Student: The target is elongation factor P from Phytoplasma australiense, with this sequence: MINTNDFKTGQTIKFNNQIYQIIEFLHVKPGKGTAFVRSKLRNLRTGSVIDHTFNAGIKLEPALINKIKMQFLYSSQEKYIFMNTQTYEQLEINKDQLKEKLHYLYEGLLVEIIFYNNNEILTISLPDKISLKVTYAEPGVKGDTKTNSFKDATLETGLVIKVPLFINTGEKIIVNTETGLYLSRDNNK

The starting design is a 66-residue minibinder: SEEEELGRKMLRAAEFQTRQLTDKFVIKVARKYLKKLRARPIKKNYDEFMRKLMKAQREKEKREAQ

Structure prediction before any mutation:
């Protein structure tokens, strides 16, 4: 059991039949009234963040979480094939389990797969930043709109994002995998 | 064709994995089965490449643990 008085960032708990990771907490001791702990919790199945306030001193069930480093190899027929980088064992993950994250997977990408109780895949953890090749970028249109300085670009994974007008087809760019936003050019090519 | 495209994907994955190897014994095994996969890039040959790679890696780890 985990006591809310002893919270640490990164701890994982089972709460309301969901698996949460504590990403922020603040102990609050008002002048009058009972102490409490304001928390930000990330649902590991959905990625959603909620704010929740616990009374101080309550006990919560810990969740057993394993993170396994894997490499994306290829996809076929809505199945995505990953390989354990230590054992070389392969894991198939269905398109439906990957959801929006599949738009960031390129062959060779290193990821972590997050398991609950050593058997359930909760989610896949992408690197915060990845480099992706632009396969098509709209031409910049001078004088078309009053203030639009961004255009659509399609990346090698099929992801479509807004990029600055100076980005051309064939370039590699850095993308934030949490926000889906353009960050910079990748000058290392 | 879809079969040809899958074969190319499997071959690229096998070539990528082989380039990352550092142990001479494991590399020798990987190159042997990679040659067969290049000649005929079908799933049977890819699965054999992966099995042999996994076996070689386990044998390397046993030697180093003793």
């Amino acid at each position: 059991m985990i006591n809310t008085n002893d919270f640490k960032t990164g701890q994982t708990i089972k709460f309301n039949n969901q698996i949460y990771q504590i990403i922020e907490f603040l102990h609050v001791k008002p002048g009058k009234g009972t102490a409490f702990v304001r928390s930000k919790l990330r649902n590991l199945r959905t990625g959603s963040v909620i704010d929740h306030t616990f009374n101080a001193g309550i006990k919560l069930e810990p969740a057993l979480i394993n993170k396994i480093k894997m490499q994306f190899l290829y996809s076929s027929q809505e199945k995505y094939i990953f390989m354990n980088t230590q054992t070389y064992e392969q894991l198939e993950i269905n398109k439906d389990q990957l959801k929006e994250k599949l738009h960031y997977l390129y062959e060779g990408l290193l990821v972590e797969i997050i398991f609950y109780n050593n058997n359930e895949i909760l989610t896949i953890s992408l690197p915060d930043k990845i480099s992706l090749k632009v396969t098509y970028a709209e031409p910049g249109v001078k004088g078309d709109t009053k203030t639009n300085s961004f255009k659509d670009a399609t990346l090698e994974t099929g992801l479509v994002i807004k990029v600055p007008l100076f980005i051309n087809t064939g370039e590699k760019i850095i993308v934030n995998t949490e926000t889906g936003l353009y960050l910079s050019r990748d000058n290392n090519k | 064709s879809e079969e040809e495209e899958l074969g190319r994907k499997m071959l690229r994955a096998a070539e990528f994995q082989t380039r990352q190897l550092t142990d001479k014994f494991v590399i020798k095994v990987a190159r042997k089965y990679l040659k067969k996969l290049r000649a005929r890039p079908i799933k049977k040959n890819y699965d054999e490449f992966m099995r042999k790679l996994m076996k070689a890696q386990r044998e390397k780890e046993k030697r180093e643990a003793q």

How does it sit on the target?

Tutor: The predictions cannot place it there with any confidence. All the structures and binding effects here come from computation, so experiments might tell a different story.

Student: What does M10Q do in the binder's first helix?

Tutor: It is expected to enhance affinity greatly, and this becomes the working design. Met10 has no reliable placement to compare with, but Gln10 lies against the target's Tyr74, a strand residue, and hydrogen bonds to it. Tyrosine offers both a flat ring and a polar hydroxyl, so an amide may help settle this version of the binder, though the bond itself need not be the cause.

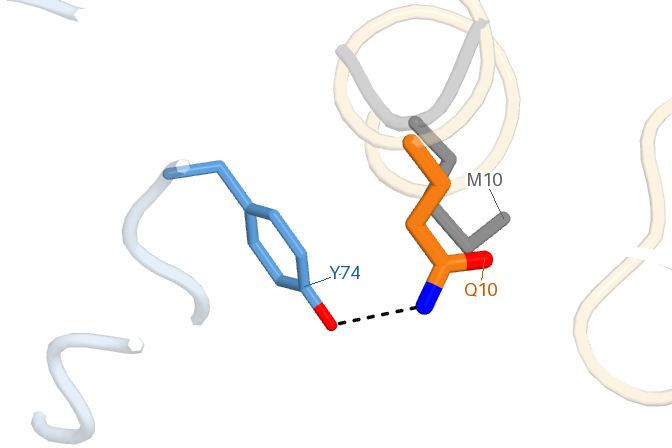
M10Q is shown beside the target's Tyr74, with the old side chain in gray, the new one in orange and the target residue in blue. Here and below, any dashes link polar atoms that lie close in one sampled model; the text goes by what most predictions agree on, which may be fewer bonds.

Student: And L21Y, in a binder loop?

Tutor: That design ranks far worse, so Leu21 stays. Both leucine and tyrosine rest against the target's Tyr88, and the contacts alone don't explain the drop. Perhaps the spot suits a compact aliphatic group better than a long, rigid ring.

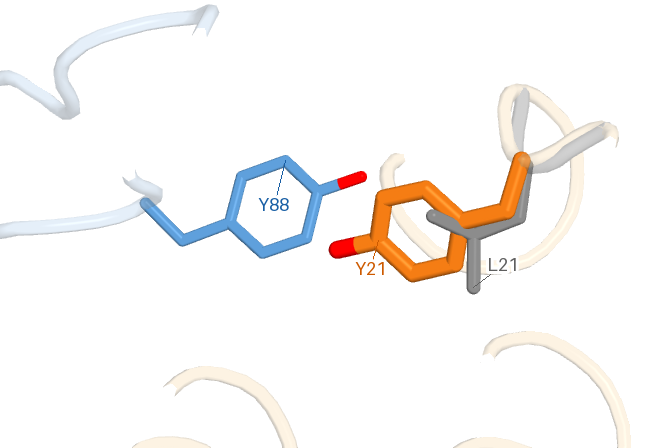
L21Y is shown with the target's Tyr88.

Student: How does A13F fare in the first helix?

Tutor: It is predicted to be very harmful and is dropped. Ala13 sits against the target's Leu73, whereas with Phe13 the binder can no longer be placed reliably. The helix probably passes close to the target here, leaving room for a methyl group but not a ring.

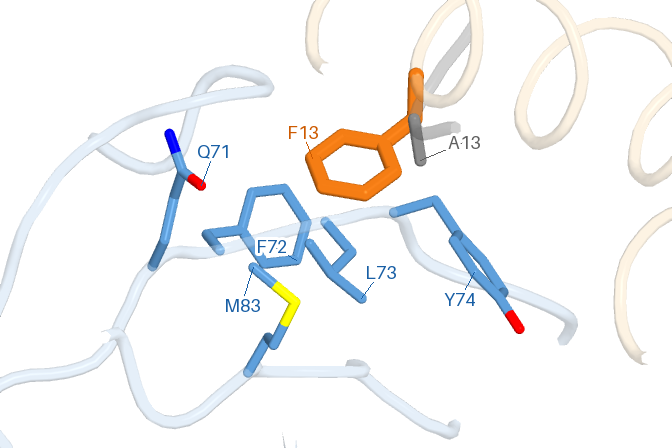
A13F appears with target residues Gln71, Phe72, Leu73, Tyr74 and Met83.

Student: What about L6V, earlier in that helix?

Tutor: Predicted affinity decreases sharply, and the working design keeps Leu6. Leucine leans on the target's Tyr74, while valine loses that contact and only grazes the target's Ser76. Valine is probably too short to reach the ring, and its branching near the backbone is also less favorable in a helix.

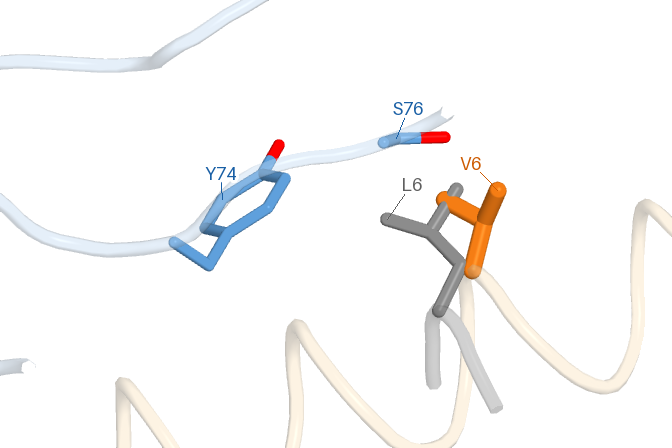
L6V is drawn beside the target's Tyr74 and Ser76.

Student: What happens with F16M, also in the first helix?

Tutor: The design ranks far better, and the swap is carried forward. Phe16 touches the target's Gln71 and Gly108. Met16 keeps only Gly108, in a loop, and the binder's Ala13 also loses its contact with the target's Leu73. Those losses don't explain a gain, but a flexible methionine may fit against the loop more comfortably than a rigid ring does.

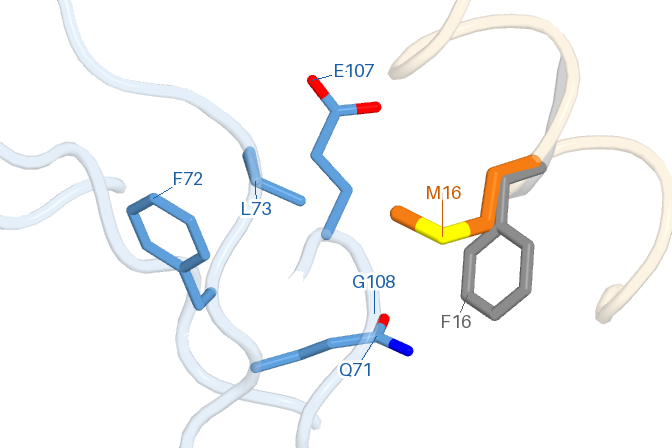
F16M is shown among target residues Gln71, Phe72, Leu73, Glu107 and Gly108.

Student: And E2Q, near the binder's amino terminus?

Tutor: Predicted affinity is about the same, so Glu2 stays. Glutamate hydrogen bonds to Gln77 in a target loop, while glutamine only brushes that residue. This suggests that neither the bond nor the negative charge contributes much.

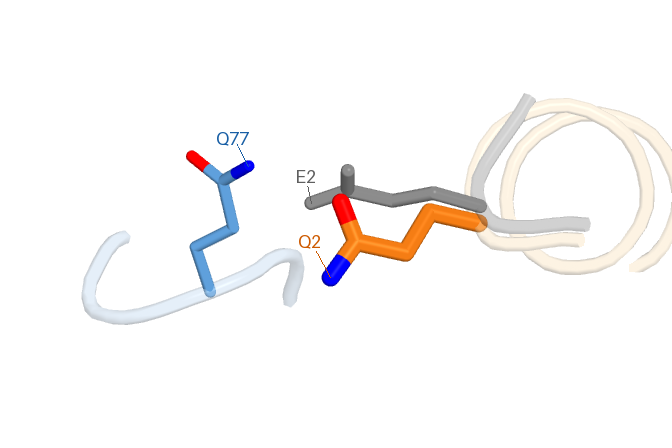
E2Q appears next to the target's Gln77.

Student: What does E2H do at the same position?

Tutor: It is predicted to be harmless, but offers no gain and is not kept. Histidine lies against the target's Gln77 in place of the hydrogen bond. The tip of this helix seems to accept quite different polar side chains.

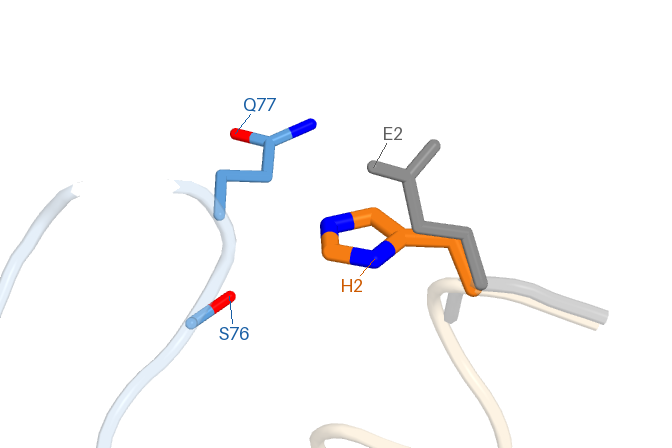
E2H is drawn with the target's Ser76 and Gln77.

Student: How about Q10Y in the first helix?

Tutor: That is expected to hurt a great deal, so Gln10 remains. Tyrosine still contacts the target's Tyr74, but without glutamine's hydrogen bond. The swap also adds considerable bulk, and a plausible reading is that a stiff ring fits poorly where a slender, flexible chain can adjust.

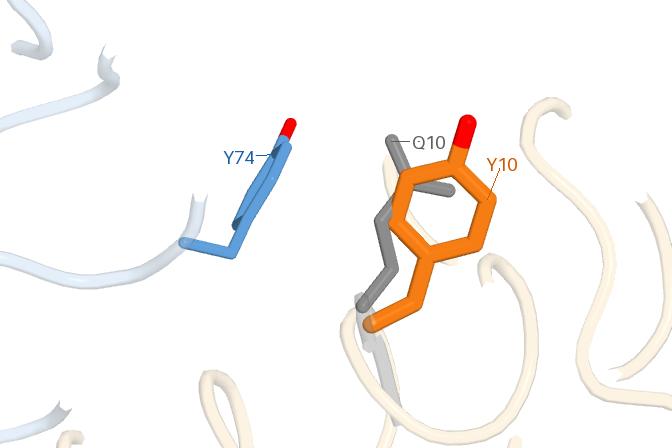
Q10Y is shown alongside the target's Tyr74.

Student: In the binder's third helix, what comes of M50L?

Tutor: It ranks about level with the working design, which keeps Met50. Methionine touches both Met83 and Gln90 on the target's strands, while leucine reaches only Gln90. Both side chains are hydrophobic and similar in volume, which may matter more than the extra reach.

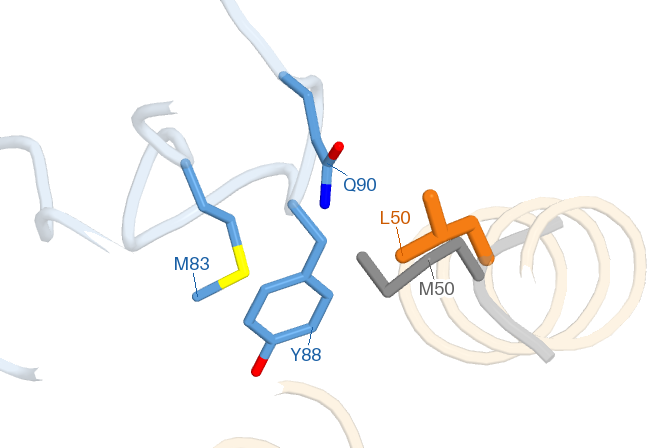
M50L appears with target residues Met83, Tyr88 and Gln90.

Student: And Q17I, back in the first helix?

Tutor: Predicted affinity increases, and Ile17 joins the working design. Gln17 hydrogen bonds to the target's Gln71 and rests on its Leu73 and Met83. Isoleucine gives up the bond but keeps both hydrophobic neighbors, which probably prefer a nonpolar partner to an amide. Nearby contacts also return, with binder Ala13 meeting target Leu73 and binder Met16 meeting target Gln71, so the helix may be seated more snugly.

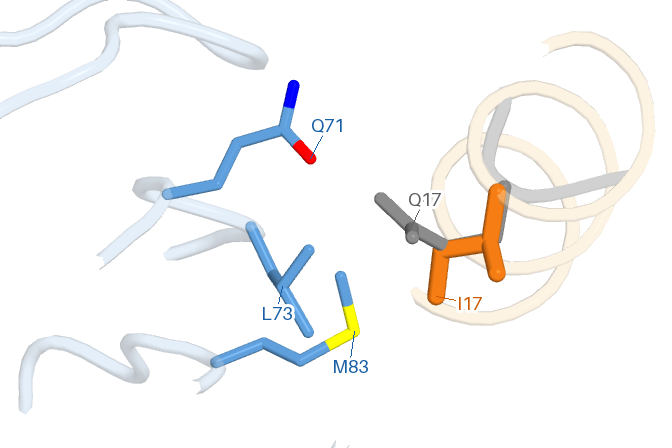
Q17I is shown with the target's Gln71, Leu73 and Met83.

Student: What is the effect of A13G, one turn away?

Tutor: The ranking hardly moves, and Ala13 is retained. Glycine has no lasting target contact to replace alanine's with Leu73, and the bond from binder Glu2 to target Gln77 also goes. Taken with A13F, this suggests that being small matters more here than the contact made by the methyl group.

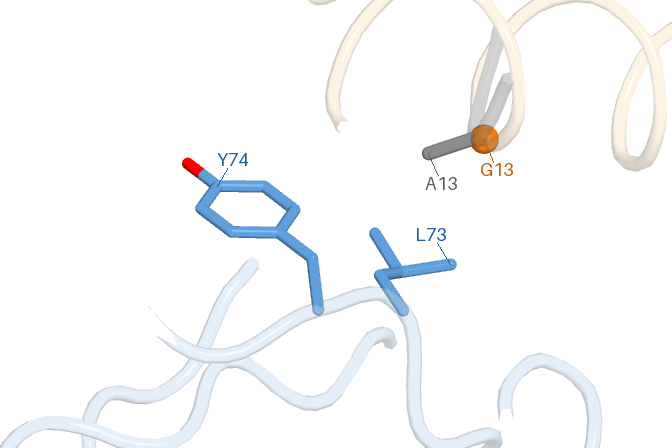
A13G is drawn near the target's Leu73 and Tyr74.

Student: What about E61Y, late in the third helix?

Tutor: It is expected neither to help nor to hurt, so Glu61 stays. Glutamate only skims the target's Gln86, whereas tyrosine hydrogen bonds to that loop residue's backbone. Meanwhile, binder Met16 loses touch with target Gln71. The changes may offset each other, or a bond at the rim may be worth little when water competes for it.

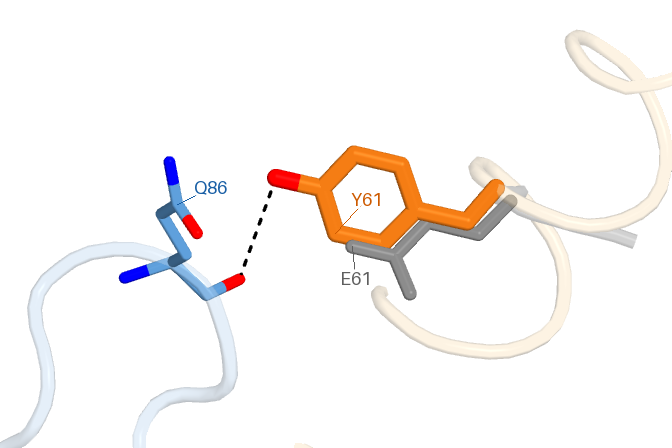
E61Y appears beside the target's Gln86.

Student: How does Q57Y do in that helix?

Tutor: Predicted affinity is essentially unchanged, and the swap is left out. Gln57 already hydrogen bonds to the backbone of the target's Gln86 and lies against its Tyr88. Tyrosine does both and adds packing against Gln86. Either side chain apparently supplies a suitable polar tip and contact surface.

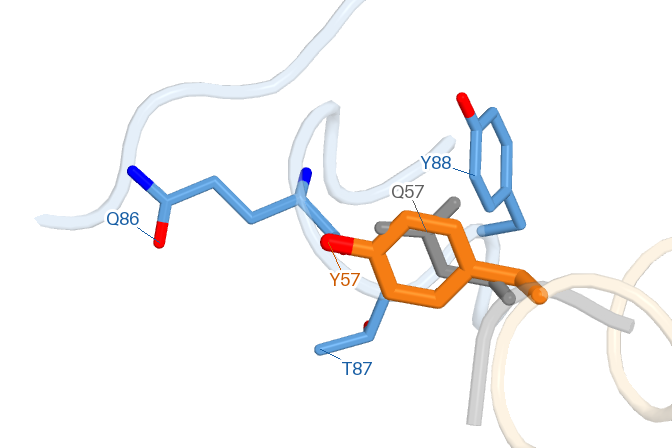
Q57Y is shown with target residues Gln86, Thr87 and Tyr88.

Student: And M54T, a turn earlier?

Tutor: This design also ranks about the same, so Met54 remains. Threonine keeps methionine's contacts with the target's Tyr88 and Glu89, and binder Gln57 picks up one with target Thr87. A long hydrophobic chain does not seem essential at this position.

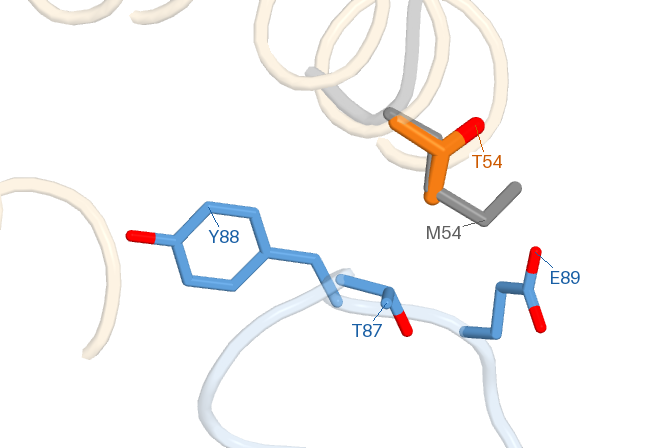
M54T is drawn with the target's Thr87, Tyr88 and Glu89.

Student: What happens with Q10M, which restores the starting residue?

Tutor: It is predicted to be harmless, though with no gain the working design keeps Gln10. Methionine still lies against the target's Tyr74, without the hydrogen bond, and binder Glu2 loses its bond to target Gln77. The contrast with the large effect of M10Q suggests that context matters. With Met16 and Ile17 now in the binder, the interface may be settled enough to do without the amide.

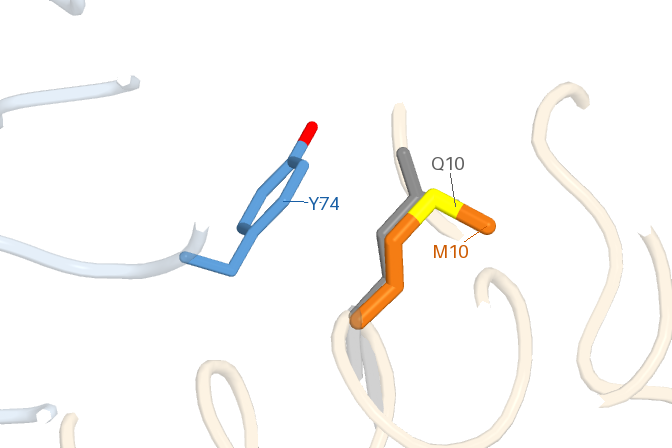
Q10M appears next to the target's Tyr74.

Student: What does L6F do in the first helix?

Tutor: Predicted affinity holds roughly steady, and Leu6 stays. Phenylalanine keeps leucine's contact with the target's Tyr74 and also reaches its Ser76. Elsewhere, binder Glu2 loses its bond to target Gln77, and binder Ala13 its contact with target Leu73. Set beside L6V, this suggests that the position needs enough length to reach Tyr74, whether from an aliphatic chain or a ring.

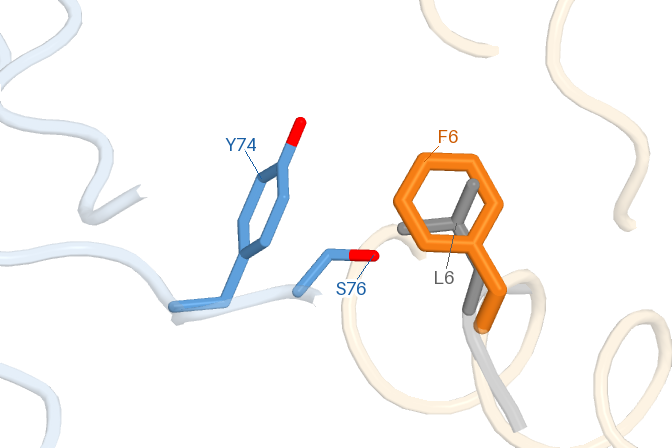
L6F is shown beside the target's Tyr74 and Ser76.

Student: And A65K, near the binder's carboxyl terminus?

Tutor: It is expected to leave affinity much as it is, and is not adopted. Neither alanine nor lysine makes a stable contact with the target, so the added charge probably just faces solvent.

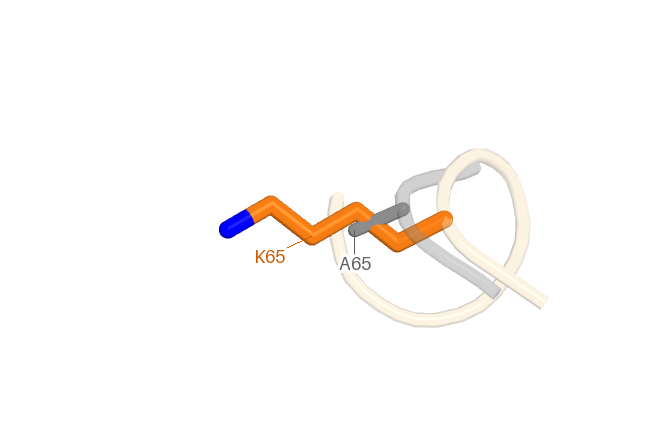
A65K is shown with no target residue near enough to draw.

Student: Which design ranks best overall, and how does it sit?

Tutor: It is the working design carrying M10Q, F16M and Q17I: SEEEELGRKQLRAAEMITRQLTDKFVIKVARKYLKKLRARPIKKNYDEFMRKLMKAQREKEKREAQ

It ranks far better than the start and has a confidently predicted interface, with its first and third helices lying across the target's strands and neighboring loops.

In the binder's first helix, Leu6, Lys9 and Gln10 gather around the target's Tyr74. Binder Ala13 and Ile17 cover target Leu73, with Ile17 also reaching Met83, while binder Met16 meets target Gln71 and Gly108. Hydrogen bonds run from the binder's Glu2, Lys9, Gln10 and Gln20 to the target's Gln77, Ser75 backbone, Tyr74 and Gln71, respectively. Binder Arg12 forms a salt bridge with target Glu107.

The target's Tyr88 is a second hub, surrounded by the binder's loop residue Leu21 and by Leu53, Met54 and Gln57 from the third helix. Binder Tyr46 spans target Tyr74 and Gln90, hydrogen bonding to the latter, and binder Met50 rests on target Met83 and Gln90.

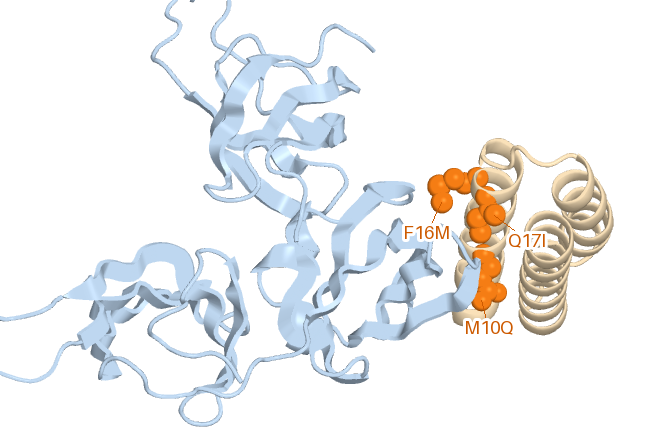
The whole final complex is shown with the target in pale blue, the binder in pale orange and the side chains that differ from the start as orange spheres.

Student: So what does this target want from a binder?

Tutor: The predictions favor close coverage of the target's Leu73, Tyr74, Met83 and Tyr88 by side chains of carefully matched size. On the binder, that means leucine or phenylalanine at position 6, a small residue at 13, flexible methionine at 16, nonpolar isoleucine at 17 and leucine at 21. Position 10 favors a slender chain, with glutamine preferred in the starting sequence and methionine comparable once Met16 and Ile17 are present.

Binder positions 2, 50, 54, 57, 61 and 65 tolerate the swaps tried, and extra contacts around the target's Gln86 bring no clear predicted gain. The predictions argue against shortening binder position 6 to valine, and against the aromatic rings tried at 10, 13, 16 and 21, where fit appears to count for more than bulk.